Side-chain replacements in a nanobody against a fungal deaminase

The target is 2-iminobutanoate/2-iminopropanoate deaminase from leotiomyceta.

Target sequence: MPGKTPVNTNKAPKALPGIYNQAIVANGMVFCSGVVALDSDTMKIKEGDVKAHTHDIIQNLTVILEAAGTSLDNAVKVNVFLSDMNDFAAMNEVYMQYWGDIKPCRTCVSVKTLPYNTDVEIECTAVLP

Starting nanobody, numbered sequentially along its chain: QVQLQESGGGLVQAGGSLRLSCTTSGRTSSIWAVSWFRQAPGEEREFVGAILTGDGYTYYADSVKGRFTISRDNAKNTFYLQMNSLKTEDTAVYYCAAKVKPSASNLESSYDYWGQGTQVTVSS

This is the structural model for those sequences.
Amino acid sequence: MPGKTPVNTNKAPKALPGIYNQAIVANGMVFCSGVVALDSDTMKIKEGDVKAHTHDIIQNLTVILEAAGTSLDNAVKVNVFLSDMNDFAAMNEVYMQYWGDIKPCRTCVSVKTLPYNTDVEIECTAVLP
Amino acid sequence: QVQLQESGGGLVQAGGSLRLSCTTSGRTSSIWAVSWFRQAPGEEREFVGAILTGDGYTYYADSVKGRFTISRDNAKNTFYLQMNSLKTEDTAVYYCAAKVKPSASNLESSYDYWGQGTQVTVSS
């Protein structure tokens, strides 16, 4: 029974076929997979520090949200995963640049390791307009 | 409140280089990002790359990555698109655009102000 619609755009790093989608649309909501700053041509994390990676991730989440029919301004919940909480301030310096008047609610935690041994991964959930 | 003017377009041989300028005027302190778009005949306008004015972060469409570079001269309120290793498929009218609100969107609808465009023609 359909009750969810997959989102996959070639304008953002591709999800692994048969494993997950970039996002799912259901019940007026968009649920995004976590994004890391992956160069899909080399399958390596892009050059740069956590600031550059945070920029890249939010840009790709925006592309995915737009493909789903919504926008970054419609995000309601964001989860940030860091490999080192010492990166919290640097991540925030970039993160804070992307939001309008009503910021989404947020959880930020550190984890033992992230995919590709990277420094930051971000996922979000948004509403359809 | 913000005006943009492109310059530097022209005819160039494949493999060559060209630098476009985007001069901004008016309430330039309100600009959050400047981007370049291009439109080939019969095609939709496509995103080329952007620079965020807050920290100078740049990013590019895959089709131009490694060949095009965006920079700015803060004193002159001017943004540049350096185009290297040009290909015939880079032929287009190039536009600069500015947005004054925070937004990661690359859709042309997210940009508030537009220049008139400058033609770049890459000959084989």

All structures and outcomes here are computed predictions, not measurements.

1. Gain, loss or no change in predicted binding from Y57K, S105D and N106D? A large loss. In the starting binder, Y57 in CDR2 rests against target A52 and H55. In CDR3, S105 hydrogen-bonds to target E66, and N106 grazes target Q59 and E66. Two aspartates near that glutamate may be repelled, but the mutant has no reliable pose, and no single replacement can be blamed.

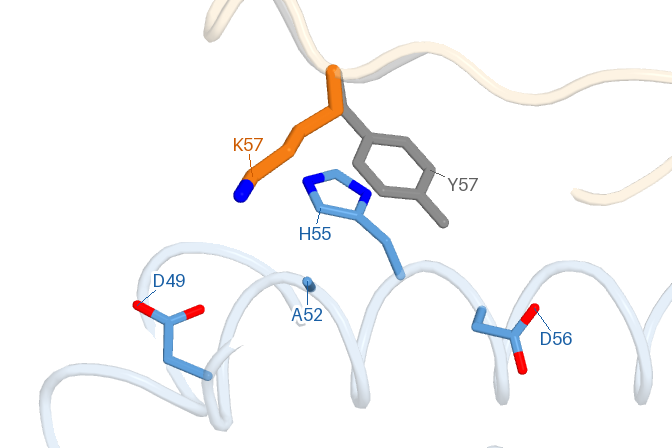
Y57K is laid onto the parent pose near target A52, H55 and D56, with the old side chain gray, the new one orange and target residues blue. Throughout, dashed lines are the polar contacts of just the one model drawn; only those that persist from model to model count as bonds in the text.

2. After Y57F, S105D and L107I, does predicted binding go down? Yes, steeply. Phenylalanine keeps the ring that lies against target A52 and H55, while the other replacements alter the serine and leucine that meet target E66. Charge repulsion from binder D105 is again plausible, though the complex is too uncertain to confirm it.

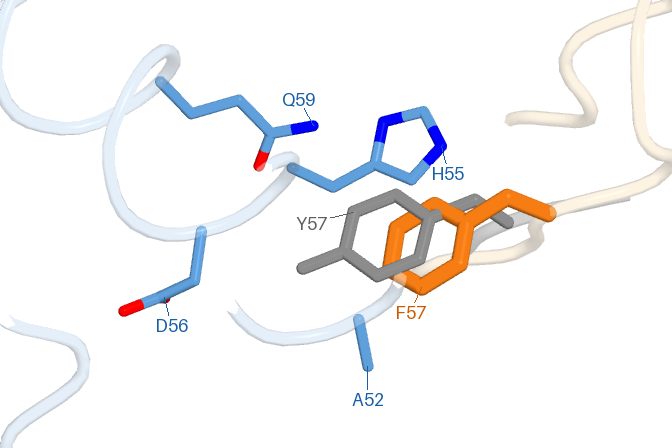
Y57F is shown with target A52, H55, D56 and Q59.

3. Would dropping the mutant with Y57T, Y59Q and P102Y mean missing a better binder? No, predicted binding declines sharply. The binder gives up two aromatic rings, one against target A52 and H55, the other on a tyrosine that hydrogen-bonds to target Q59. It also trades the compact proline beside target Y98 for a bulky residue. No dependable pose emerges to show which matters most.

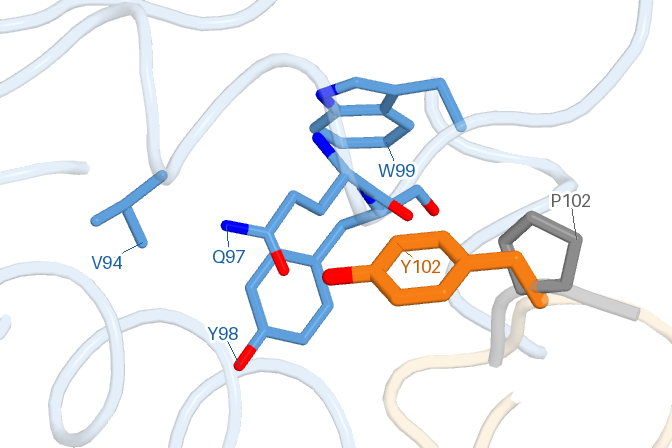
P102Y is laid onto the parent pose near target Q97, Y98 and W99.

4. Do G56D, Y59H and A104G weaken or strengthen the modelled grip? They strengthen it, and all three enter the parent sequence. Binder position 56 has no steady contact before or after. Histidine only brushes target Q59, where tyrosine made a hydrogen bond, and glycine skims target Q59, T62, L72 and Y98. Elsewhere, binder Y57 leaves target A52, but binder D55 settles against target H55 and binder P102 against target W99. Smaller side chains may let these neighbours seat more closely.

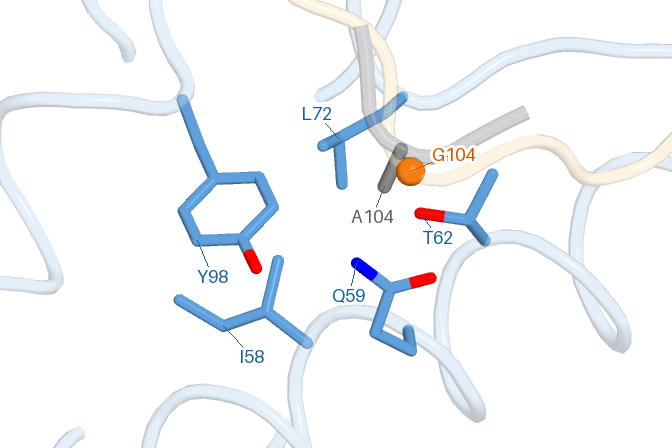
A104G is shown with target Q59, T62, L72 and Y98.

5. Is predicted binding enhanced by P102L? No, it is greatly diminished. This CDR3 proline nestles against target Y98 and W99, and with leucine the binder cannot be placed confidently. Since leucine is also nonpolar, proline's compact ring or its restraint on the backbone is probably what counts.

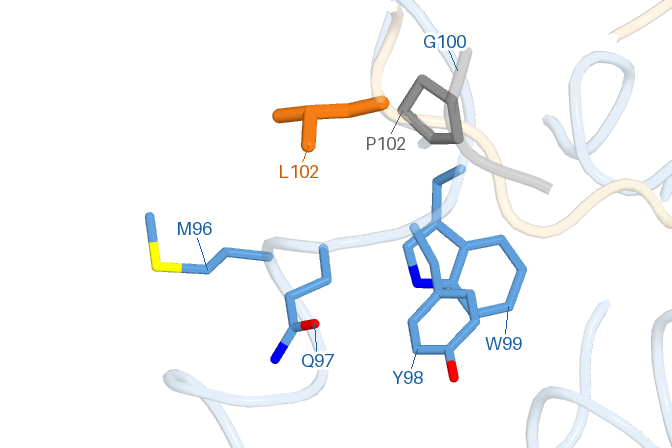
P102L is shown with target Q97, Y98 and W99.

6. Should the mutant with L52N and D55G be considered a downgrade from the parent sequence? Yes, a severe predicted downgrade. Binder L52 leans on target Y98, while binder D55 hydrogen-bonds to target H55 and Q97. Asparagine is a more polar partner for the ring, and glycine has no side chain to bond with. Either could explain why no clear pose remains.

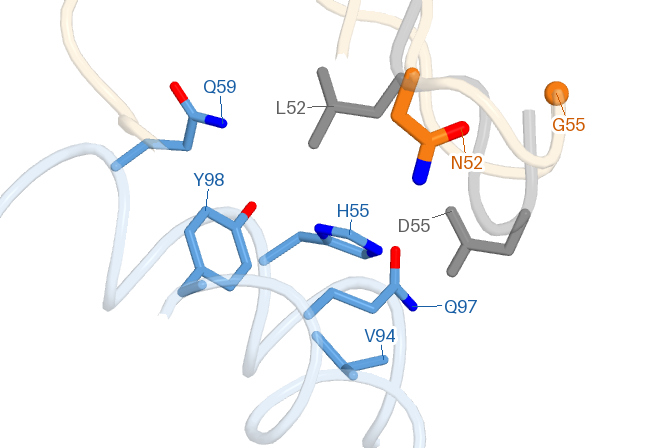
L52N and D55G are laid onto the parent pose near target H55, Q97 and Y98.

7. Gain, loss or no change from L52M and G54R? A predicted gain, and both join the parent sequence. Flexible methionine keeps the contact with target Y98 and also reaches target H55. Arginine lies against target Q97, which glycine hardly reached. Binder Y57 and H59 close onto target A52 and Q59, respectively. The broader packing seems to outweigh two costs: binder W32 loses contact with target Y98 and a hydrogen bond to the target's Q97 backbone, and binder K65 approaches the like-charged target K46.

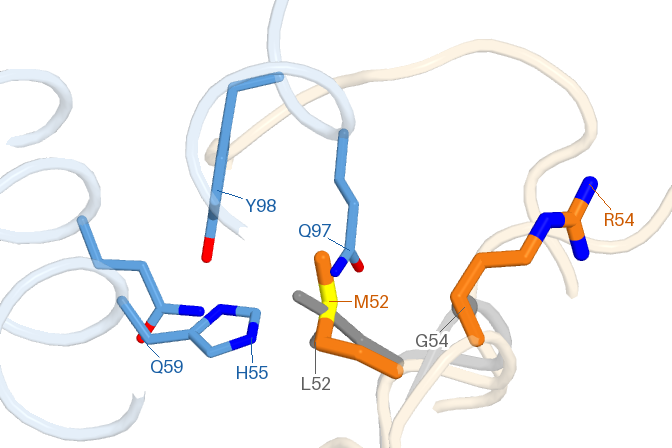
L52M and G54R are shown with target H55, Q97 and Y98.

8. After S103R and S105M, does predicted binding fall? Yes, a long way. Binder S103 only grazes target Q97 and Y98, and arginine adds bulk and charge there. Methionine removes the hydroxyl at the position that bonds to target E66. Without a trustworthy pose, their effects cannot be separated.

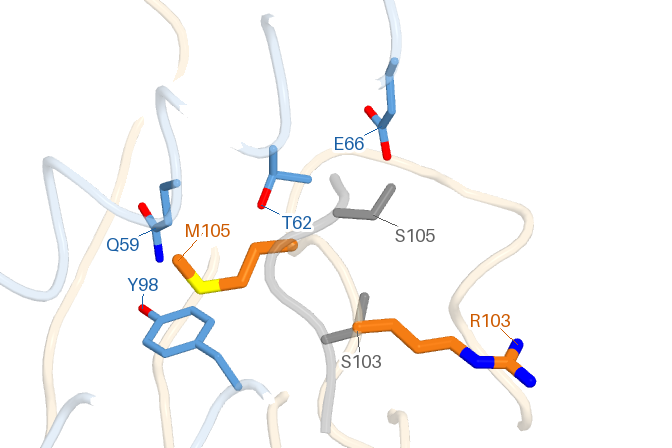
S103R and S105M are laid onto the parent pose near target T62, E66 and Y98.

9. Would leaving out L107A mean missing a better binder? No, predicted binding declines. Binder L107 rests against target E66, whereas alanine makes no lasting contact. The like-charge pairing of binder K65 and target K46 also disappears, but apparently does not compensate. Even glutamate has a hydrocarbon stretch, which a long nonpolar side chain may cover usefully.

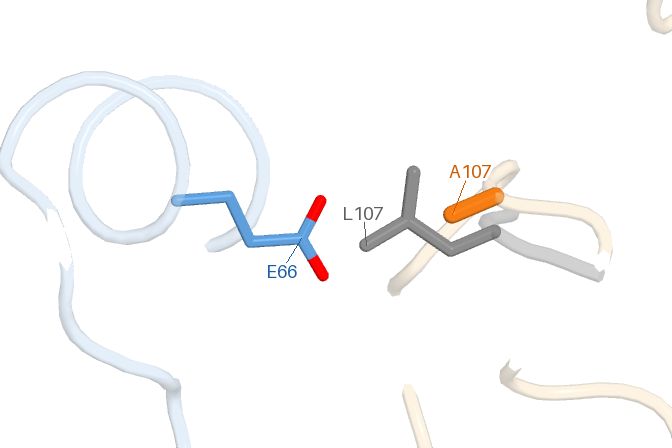
L107A is shown with target E66.

10. Does S105L weaken or strengthen the modelled grip? It weakens it greatly. The hydrogen bond to target E66 is lost and the binder shifts, with leucine lying against target Q59 and making a backbone hydrogen bond to it. Binder Y57 leaves target A52, binder H59 loses a hydrogen bond to target Q59, and binder D62 nears the like-charged target D41. The serine probably helps hold the binder in register.

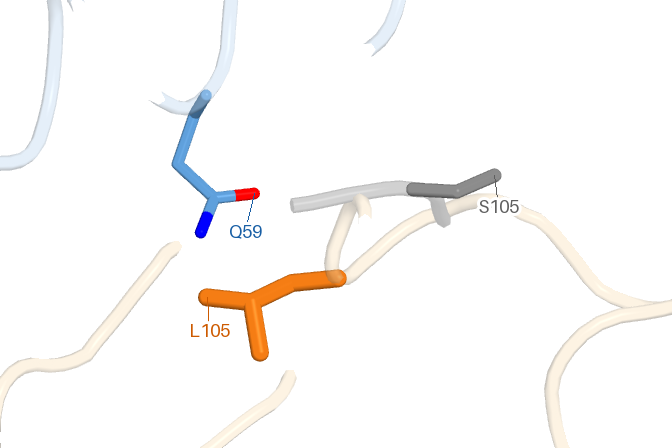
S105L is shown with target Q59, with the parent binder laid onto the new pose.

11. Is predicted binding enhanced by R54V, D55R and Y57L? No, it is much diminished. These CDR2 positions together cover target A52, H55 and Q97. Reversing the charge of the hydrogen-bonding aspartate is a plausible cause, but three side chains change at once and the new contacts are unresolved.

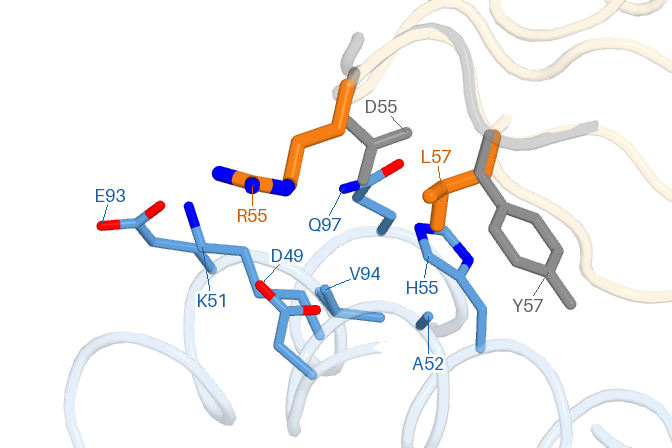
D55R and Y57L are laid onto the parent pose near target A52, H55 and Q97.

12. Is the mutant with Y57L and L107N a downgrade from the parent sequence? Yes, a large one in the prediction, with no settled pose. Leucine removes the flat ring beside target A52 and H55, and asparagine puts a polar amide where leucine met target E66. Poorer packing at either site could be responsible.

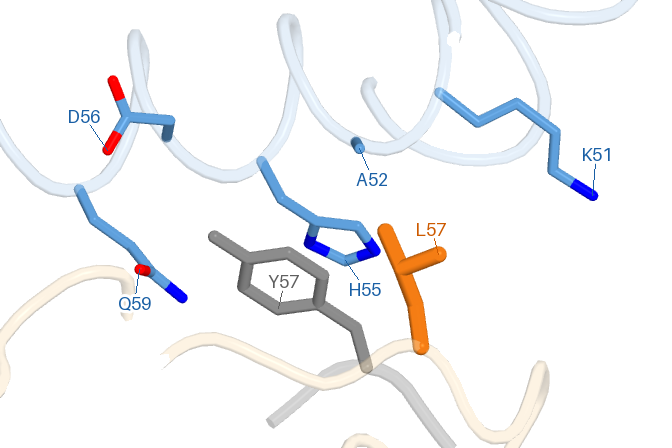
Y57L is shown with target A52, H55, D56 and Q59.

13. Gain, loss or no change from G104A? A predicted loss. Restoring alanine turns glycine's light touch into packing against target Q59, T62 and Y98, so the contacts alone do not explain the result. Glycine may permit a better loop shape, and this reversal suggests that it contributes to the gain in mutant 4.

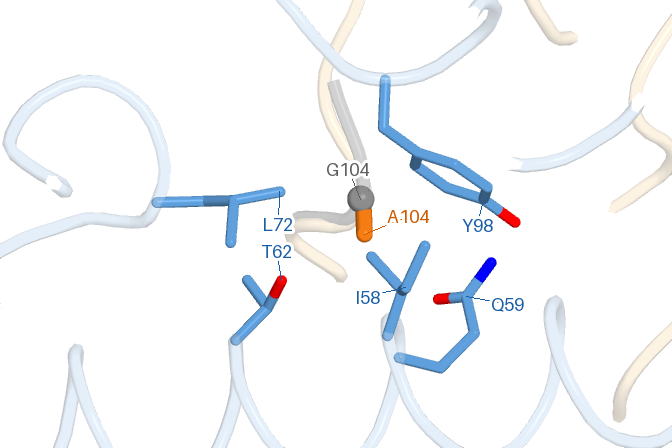
G104A is shown with target Q59, T62, L72 and Y98.

14. After W32M, does predicted binding go down? No, it goes up, and M32 enters the parent sequence. The CDR1 tryptophan presses on target Q97, which methionine only brushes. No new contact accounts for the gain, though a slimmer, flexible side chain may be easier to accommodate.

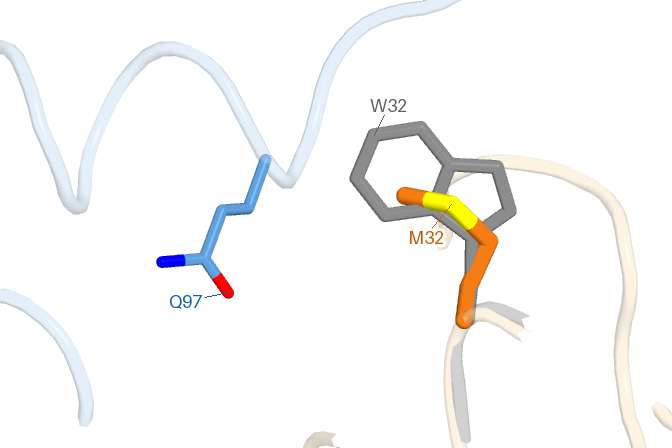
W32M is shown with target Q97.

15. Would dropping S110Y mean missing a better binder? No, predicted binding declines steeply. Binder S110 in CDR3 has no steady target contact, yet the mutant lacks a reliable pose. The contacts offer no explanation, but the large ring might disturb the loop.

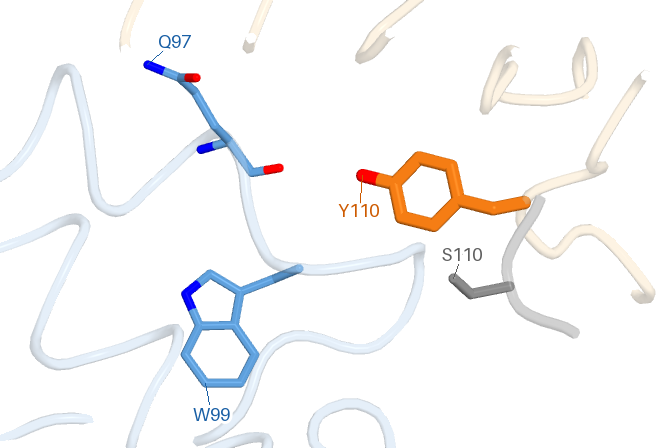
S110Y is laid onto the parent pose near target Q97 and W99.

16. Do D55L and L107F weaken or strengthen the modelled grip? They weaken it severely, leaving the binder's placement uncertain. Leucine's side chain cannot make aspartate's hydrogen bonds to target H55 and Q97, and phenylalanine may fit poorly against target E66. Either or both could be at fault.

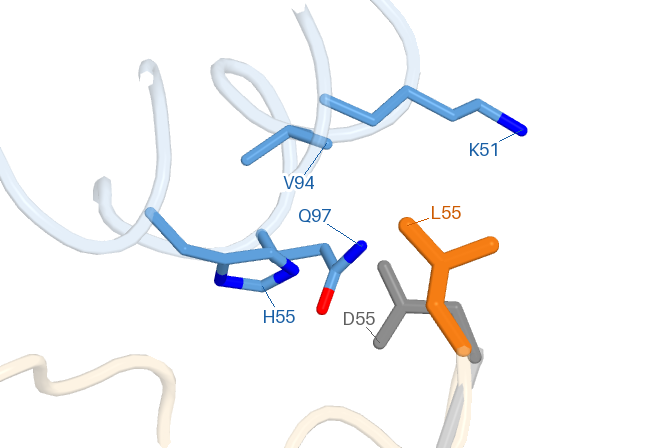
D55L is laid onto the parent pose near target H55, V94 and Q97.

17. Is predicted binding enhanced by R54N and Y57D? No, it is greatly diminished. Asparagine shortens the side chain lying against target Q97, and aspartate replaces the ring on target A52 and H55 with a small charged group. Lost packing is a reasonable guess, with no firm pose to check it against.

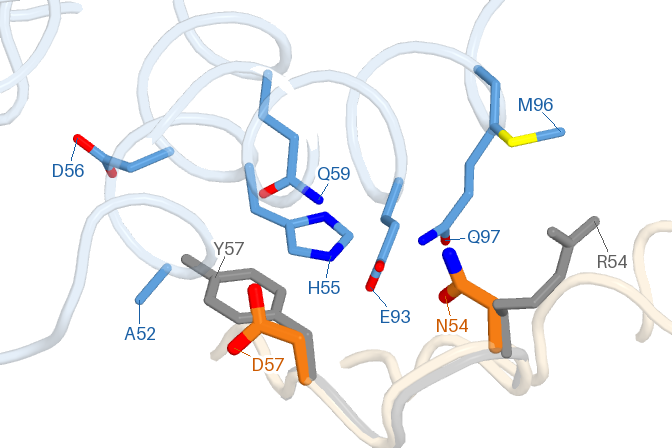
R54N and Y57D are laid onto the parent pose near target A52, H55 and Q97.

The best design is mutant 14, which carries W32M, L52M, G54R, G56D, Y59H and A104G. Its interface is modelled confidently, and it is predicted to bind far better than the starting nanobody.

Final sequence: QVQLQESGGGLVQAGGSLRLSCTTSGRTSSIMAVSWFRQAPGEEREFVGAIMTRDDYTHYADSVKGRFTISRDNAKNTFYLQMNSLKTEDTAVYYCAAKVKPSGSNLESSYDYWGQGTQVTVSS

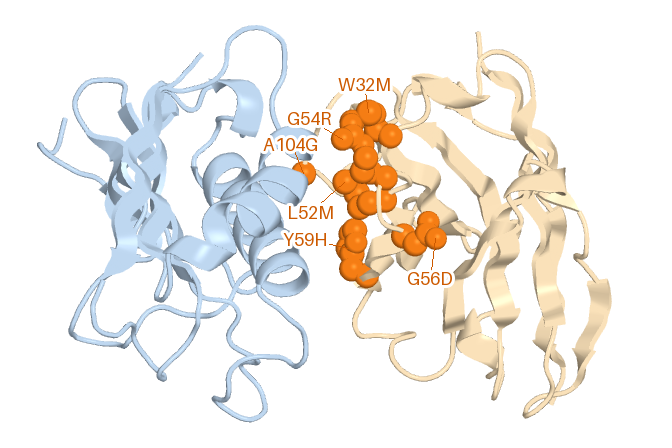
The whole final complex is shown with the target pale blue, the binder pale orange and side chains that differ from the start as orange spheres.

The predictions favor a binder that holds this largely helical site through CDR2 and CDR3. In CDR2, they favor D55 hydrogen-bonding to target H55 and Q97, Y57 against target A52 and H55, flexible M52 against target H55 and Y98, long R54 against target Q97, and H59 against target Q59. These preferences all come from combined replacements, so each is tentative.

Single replacements give firmer support to rigid P102 against target Y98 and W99, tiny G104, and small polar S105 with nonpolar L107 at target E66. They also favor methionine over tryptophan at binder position 32. The predictions disfavor bulk at binder positions 102, 105 and 110, even a methyl group at 104, shortening L107, and every tested combination that removes D55 or Y57.